The target is the acyl carrier protein from Rhodoblastus.

Target sequence: MTSVPNDQQAMIDEILDVIATEGMIPRDKLQDEATIESLGLKSIDLVMILTAIEEKFDVYIPMDGSFQEAKDLKGLVEAISDHILKEKTAK

Starting nanobody (VHH), numbered sequentially along the chain: QVQLVESGGGLVQPGGSLRLSCAASRSIENVDSTGWYRQAPGKERESVASHRRGRPIRYADSVKGRFTISRDNAKNTVYLQMNSLKPEDTAVYYCTTFNRSLRELSWGQGTQVTVSS

Folding the sequences together gives this model.
Amino acid sequence: MTSVPNDQQAMIDEILDVIATEGMIPRDKLQDEATIESLGLKSIDLVMILTAIEEKFDVYIPMDGSFQEAKDLKGLVEAISDHILKEKTAK
Amino acid sequence: QVQLVESGGGLVQPGGSLRLSCAASRSIENVDSTGWYRQAPGKERESVASHRRGRPIRYADSVKGRFTISRDNAKNTVYLQMNSLKPEDTAVYYCTTFNRSLRELSWGQGTQVTVSS
Repeated sequence: MTSVPNDQQAMIDEILDVIATEGMIPRDKLQDEATIESLGLKSIDLVMILTAIEEKFDVYIPMDGSFQEAKDLKGLVEAISDHILKEKTAK
Repeated sequence: QVQLVESGGGLVQPGGSLRLSCAASRSIENVDSTGWYRQAPGKERESVASHRRGRPIRYADSVKGRFTISRDNAKNTVYLQMNSLKPEDTAVYYCTTFNRSLRELSWGQGTQVTVSS
């Protein structure tokens, strides 16, 4: 054990784990520079991912097309992370 | 893959009501979510109503209190009750279902709703 991740980094790691599981992607392919296209993620994969995120973080995510507009992995993870934080602080 | 067919659209006066139906070609008892989207001419498609299993129903702010999503599992049908209709509700309405265990996301072909005097 060589480091203690901050709360935001722990959330990002959990999001990446969900993406790997639901997207059926090896975790080591989830690099910052990966694109949605290079990972082979389709609309159904994104819906699967968002559904699992709702369960894991106990938040509500509308299944509209806004998350489908992400161009790369970093953008998708940031959008999900921002949404989770917004939902939890709105209470 | 499940086929979804919307019906019940039409021309209605402002303040009127319509009930949209979305018939599914297979049982919808185990779907994880149902929803309705709409697209007005020249505009982006927008979520109108959605219901995820185990979660509260969500409505767009513009329709809250006027629209109600529901379903009848025995008839394999999803409904959208639209009351107090306004001209800005004019759009093509699409239903959708998502089945998580089957990894299946389905959309209908749409039904036109026109609200005009």

All structures and binding effects described here are computed rather than measured.

## L102E

The change L102E, in the binder's CDR3, is predicted to be harmless but brings no gain over the starting design. Neither leucine nor glutamate keeps a lasting contact with the target, which probably explains why a charge can replace a hydrophobic side chain here. The starting design remains the running best.

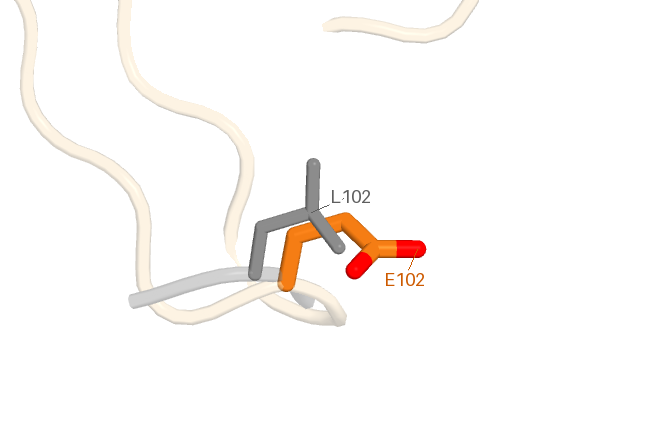
Close-up of L102E, with the old side chain in gray and the new one in orange; target residues, blue in these close-ups, are too distant to be drawn here. In every panel, a dashed line is a polar contact in that particular model; the discussion ignores those that don't recur across predictions.

## R58K

R58K, in CDR2, is neutral in the calculation. Arginine lies against target Y60, and lysine does the same. Both offer the aromatic ring a long, flexible chain with a positive tip, so they appear interchangeable in this role. The change is not kept.

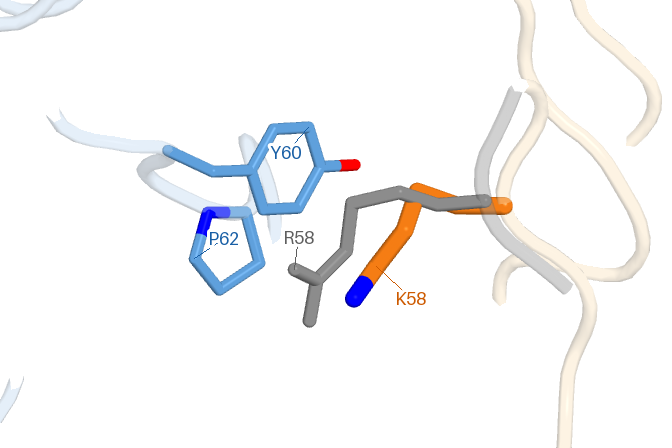
R58K in the binder, shown with target Y60 and P62.

## S33R and T34I

Together, the CDR1 changes S33R and T34I give neither a predicted gain nor a loss. Binder S33 has no stable contact with the target, whereas arginine reaches far enough to form a salt bridge with target E54 and rest against target M63. Position 34 makes no lasting contact as either threonine or isoleucine.

The new interactions look useful, so the contacts do not explain the unchanged result. One change may offset the other, but this variant cannot separate them. The starting design stays in place.

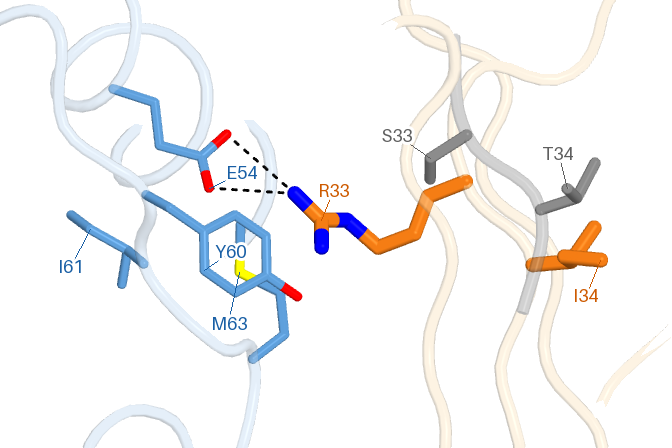
S33R and T34I, with target E54, Y60, I61 and M63.

## R100Q

A large predicted loss follows from R100Q in CDR3. In the running best, this arginine lies across target M48 and T51 and pairs its charge with target E55. With glutamine, the calculation cannot place the binder on the target with confidence, so there are no new contacts to compare.

Glutamine is shorter and uncharged. The result suggests that arginine's combination of reach, packing and charge anchors the loop on this helical part of the target. R100 is retained.

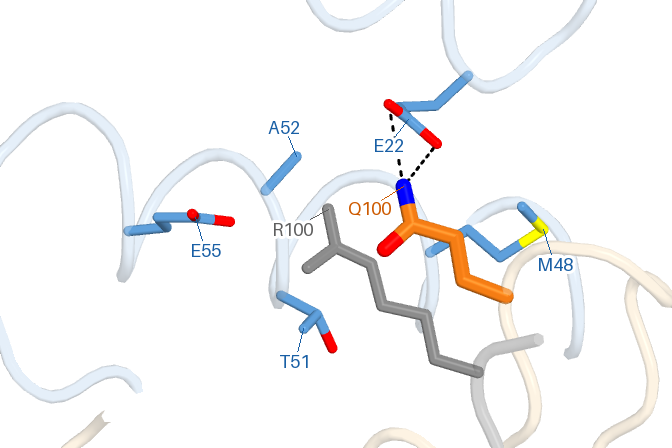
R100Q, with target E22, M48, T51, A52 and E55.

## S33R and R55K

The calculation favors S33R in CDR1 combined with R55K in CDR2. As before, R33 adds a salt bridge to target E54 and contact with target M63, where serine offered neither. Binder K55 keeps the salt bridge that arginine made with target D58, but gives up the hydrogen bond to the backbone of target E54. Elsewhere, binder S50 now meets target Y60, and binder R103 meets target I44.

Since S33R brought no gain alongside T34I, its partner change seems to matter. R55K may help, T34I may have masked a benefit, or both. Neither S33R nor R55K is tested alone, so the credit belongs to the pair, and both enter the running best.

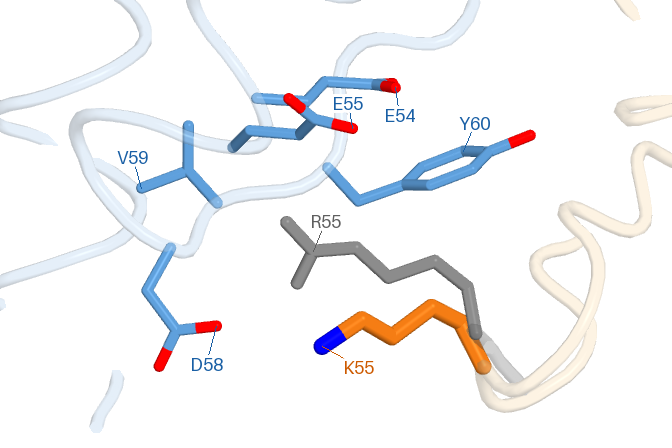
R55K, with target E54, E55, D58, V59 and Y60.

## K55T

K55T is predicted to be harmful relative to the new running best. The lysine's salt bridge to target D58 disappears, and threonine finds no steady partner in its place. Binder R103 also loses touch with target I44.

Arginine and lysine both reach the aspartate on this target loop, while the short, neutral threonine does not. The position therefore seems to need length and positive charge, and K55 stays.

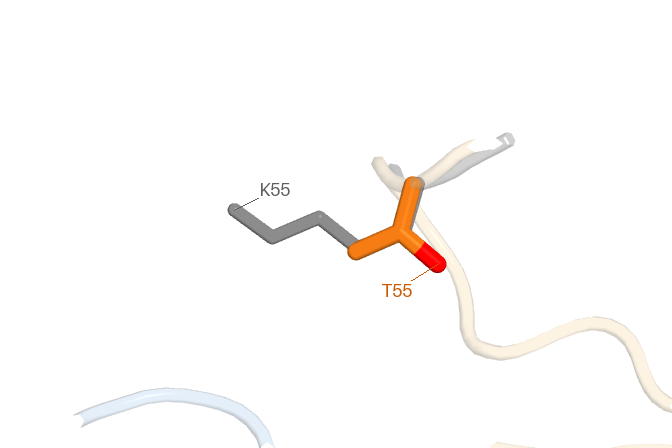
K55T, with the old binder laid onto the new pose and no target residue near enough to be drawn.

## R58H

R58H, in CDR2, yields a predicted gain. In the running best, binder R58 rests on target Y60 and by now also forms a salt bridge with target E87. Histidine keeps the tyrosine contact and drops the salt bridge, while binder R52 gains contact with the same tyrosine.

A compact ring may fit beside target Y60 better than a long chain and leave room for R52. That would also agree with the earlier lack of benefit from lysine. H58 is carried forward, showing that a variant can lose a salt bridge and still be favored.

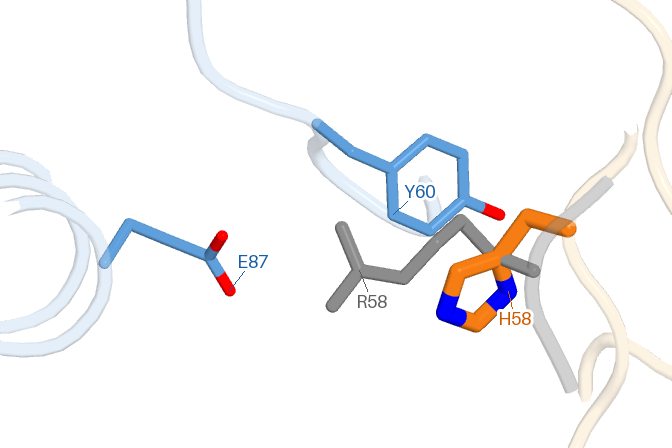
R58H, with target Y60 and E87.

## F98W

Enlarging a CDR3 aromatic through F98W is disfavored by the calculation. Phenylalanine sits on a mostly hydrophobic helical patch made of target I44, V47, M48 and T51. Tryptophan still covers I44, V47 and M48, but meets T51 through a hydrogen bond instead.

Elsewhere, binder R33 gains a hydrogen bond to the backbone of target I61, and binder E44 is no longer close to the like-charged target E69. Against these apparent benefits, binder R52 loses its contact with target Y60. The bulkier ring may shift the fit of the whole binder, though the mixed contacts give no clear cause. F98 is kept.

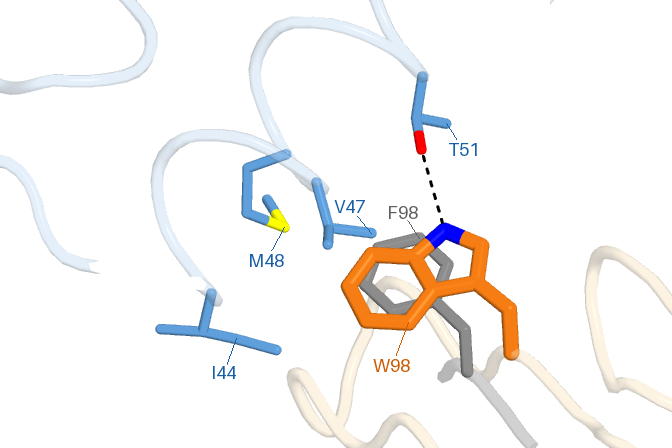
F98W, with target I44, V47, M48 and T51.

## L105F

L105F, also in CDR3, is predicted to be helpful. Leucine only grazes target I44 and V47, whereas phenylalanine settles against target V47 and M63. Binder R33 also picks up a hydrogen bond to the backbone of target I61.

The larger, flat side chain probably fills a hydrophobic space between the target's helix and loop that leucine leaves partly empty. This variant becomes the running best.

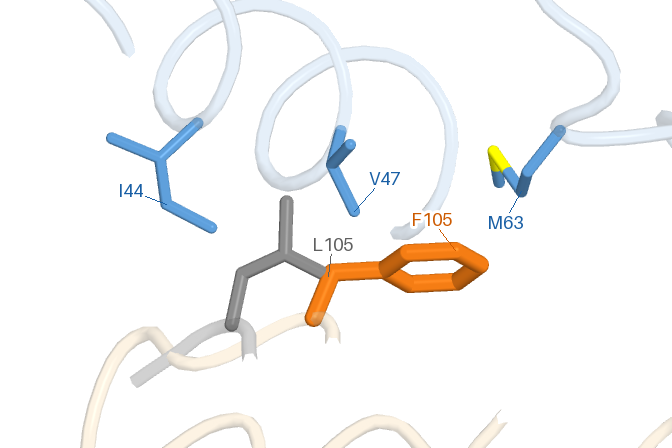
L105F, with target I44, V47 and M63.

## S50D

The CDR2 change S50D brings a predicted gain. Serine already touches target Y60, and aspartate preserves that contact while adding a hydrogen bond to it. In the binder's framework, W107 comes to rest against target D64.

An added negative charge might seem a poor match for such an acidic target. Its immediate partner, however, is a tyrosine, whose hydroxyl is a good hydrogen bond donor to a carboxylate, and that local match plausibly counts for more. D50 joins the running best.

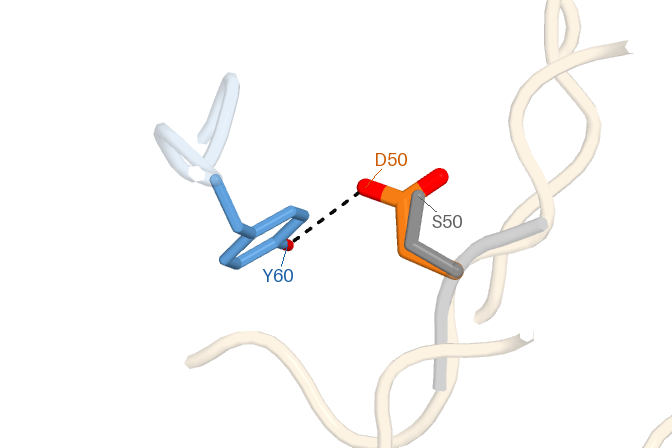
S50D, with target Y60.

## D50L

At the same position, D50L is strongly disfavored by the calculation. Leucine still lies against target Y60, but its side chain cannot form a hydrogen bond. Binder S47 loses its own hydrogen bond to that tyrosine, and binder W107 parts from target D64.

Binder R52 gains a salt bridge with target D58 and backbone-mediated hydrogen bonds with target E54 and Y60, yet these do not make up the difference. The likely lesson is that the tyrosine needs polar partners on this side, and hydrophobic contact is no substitute. D50 remains.

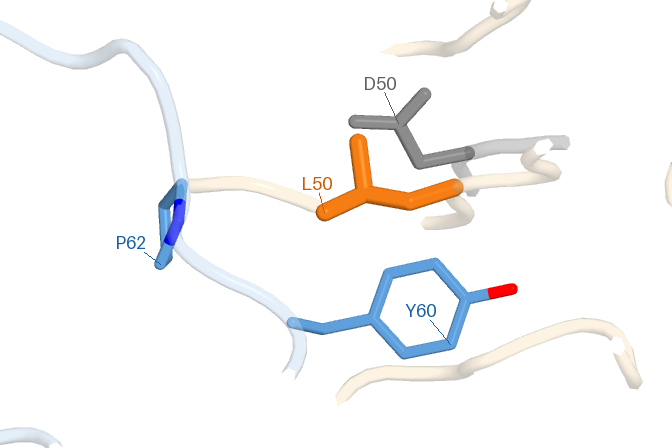
D50L, with target Y60 and P62.

## R33M and F105W

Combining R33M in CDR1 with F105W in CDR3 produces a large predicted loss. Methionine holds none of the arginine's interactions with the target: the E54 salt bridge, the I61 backbone hydrogen bond and the M63 contact all go. Tryptophan keeps the phenylalanine's contacts with target V47 and M63 and extends to target Q68.

Other residues rearrange. Binder R52 trades its packing against target E54 and its hydrogen bond to the V59 backbone for contact with target M63 and a hydrogen bond to the I61 backbone. Binder R100 gains a salt bridge to target E22 but leaves target T51.

Removing R33 is a plausible cause, but the bulk of W105 could also contribute, and neither change is isolated. Both are discarded.

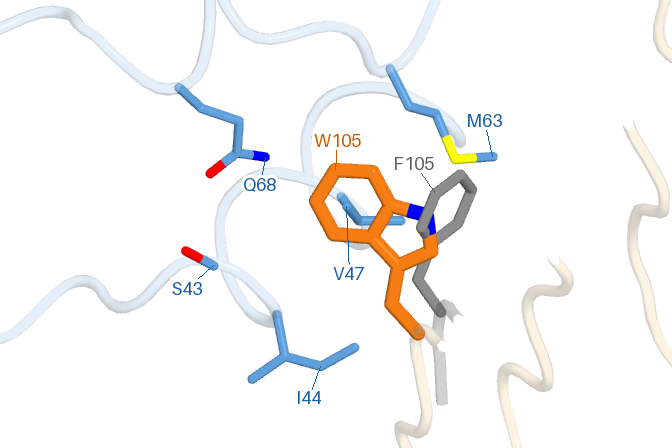
F105W, with target S43, I44, V47, M63 and Q68.

## F105Y

Adding a hydroxyl through F105Y is predicted to be harmful. Like phenylalanine, tyrosine contacts target V47 and M63, and it adds a hydrogen bond to the M63 backbone. Binder R103 also gains contact with target I44.

The contacts alone do not account for the loss. One possibility is that taking the hydroxyl out of water and into a largely hydrophobic site costs more than its hydrogen bond returns. The running best keeps F105.

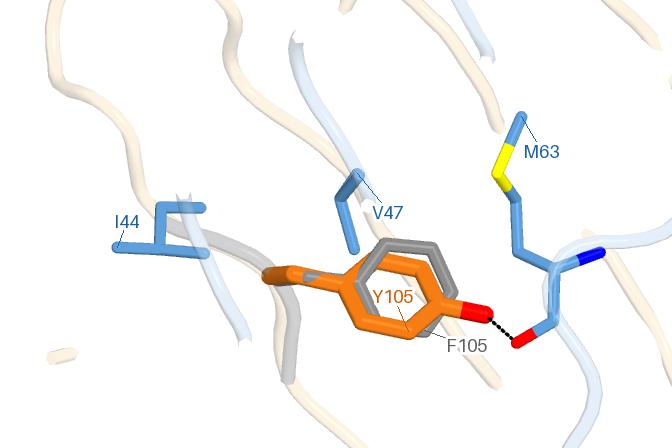
F105Y, with target I44, V47 and M63.

## F105L

F105L restores the starting residue and gives a predicted loss. The ring's packing against target V47 and M63 gives way to a glancing contact with target I44 and V47. This mirrors the earlier L105F result, now with D50 present, and supports the idea that leucine does not fill the site. The reversal is not adopted.

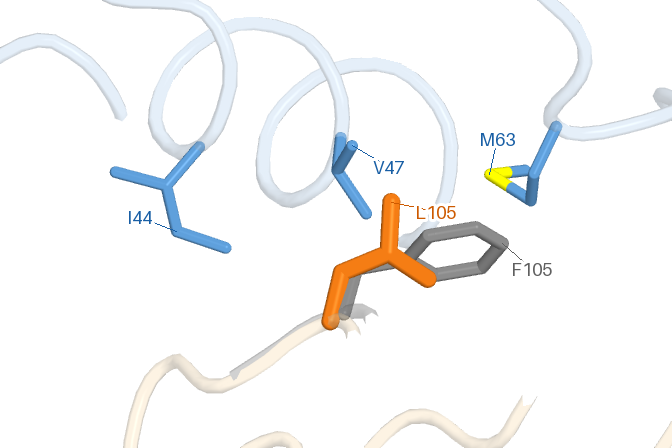
F105L, with target I44, V47 and M63.

## N30S

N30S, in CDR1, is predicted to be harmless, with no benefit either. Neither asparagine nor serine engages the target in a sustained way, so exchanging these small polar residues presumably leaves the interface as it was. The running best is unchanged.

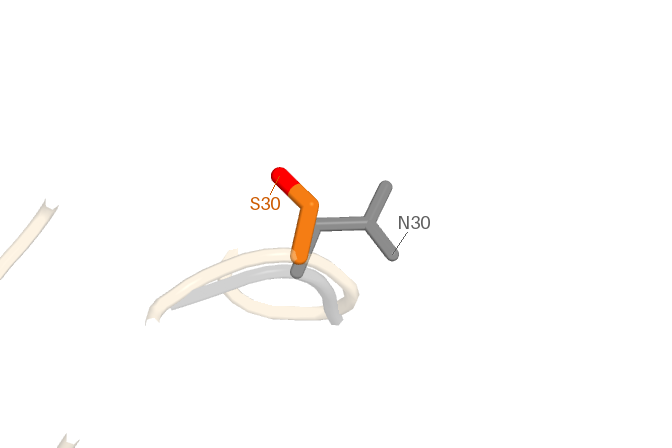
N30S, with no target residue close enough to be drawn.

## R103G

The calculation disfavors R103G in CDR3. Arginine forms a salt bridge with target D45 and lies against target M48, while glycine merely brushes target I44. Losing both the charge pair and the packing is the likely cause, and glycine may also make the loop more flexible. R103 is retained.

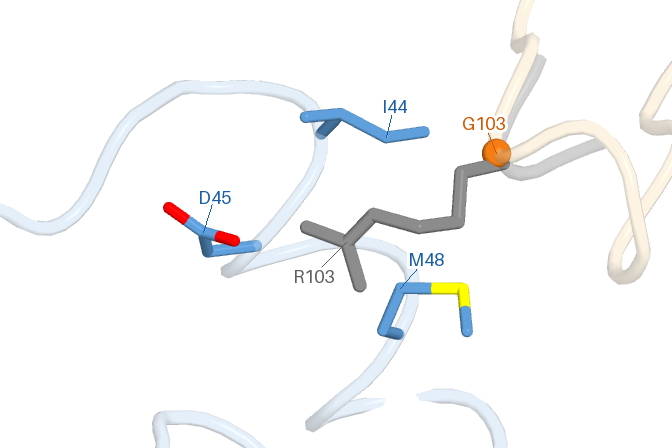
R103G, with target I44, D45 and M48.

## The final design

The best design overall has this sequence: QVQLVESGGGLVQPGGSLRLSCAASRSIENVDRTGWYRQAPGKERESVADHRRGKPIHYADSVKGRFTISRDNAKNTVYLQMNSLKPEDTAVYYCTTFNRSLREFSWGQGTQVTVSS

It carries S33R, S50D, R55K, R58H and L105F. Together these give a large predicted gain over the starting design, and the interface is modelled with confidence.

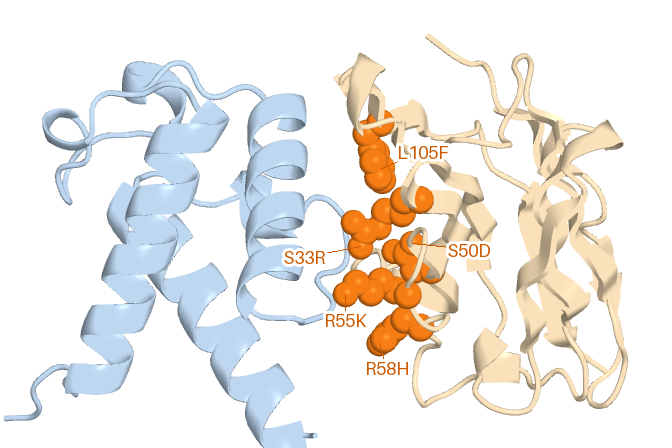
The whole final complex, with the target in pale blue, the binder in pale orange and the side chains that differ from the start as orange spheres.

## What this target wants from a binder

The predictions favor long, positive side chains facing the target's acidic residues. Binder R33 and R52 pair with target E54, binder K55 with target D58, binder R100 with target E55, and binder R103 with target D45. The arginines also lie against nearby side chains, so they probably supply shape as well as charge.

On the hydrophobic surface formed by target V47, M48 and M63, phenylalanine is the favored residue among those tried at binder positions 98 and 105. Around target Y60, the calculation prefers a compact histidine at binder position 58 and a hydrogen-bonding aspartate at 50. The binder's framework also takes part, with S47 bonding to target Y60, Y37 meeting target M63 and D64, and W107 touching target D64, although no variant tests these positions.

The predictions argue against shorter, uncharged residues at binder positions 55, 103 and especially 100, and strongly against leucine at 50. They also disfavor tryptophan at 98, tyrosine or leucine at 105, and the combination of R33M with F105W. Positions 30 and 102 tolerate the changes tried but offer no gain. Since several disfavored variants add hydrogen bonds or salt bridges, the better guide to a predicted gain is how well a side chain's size and polarity suit its own patch of the target.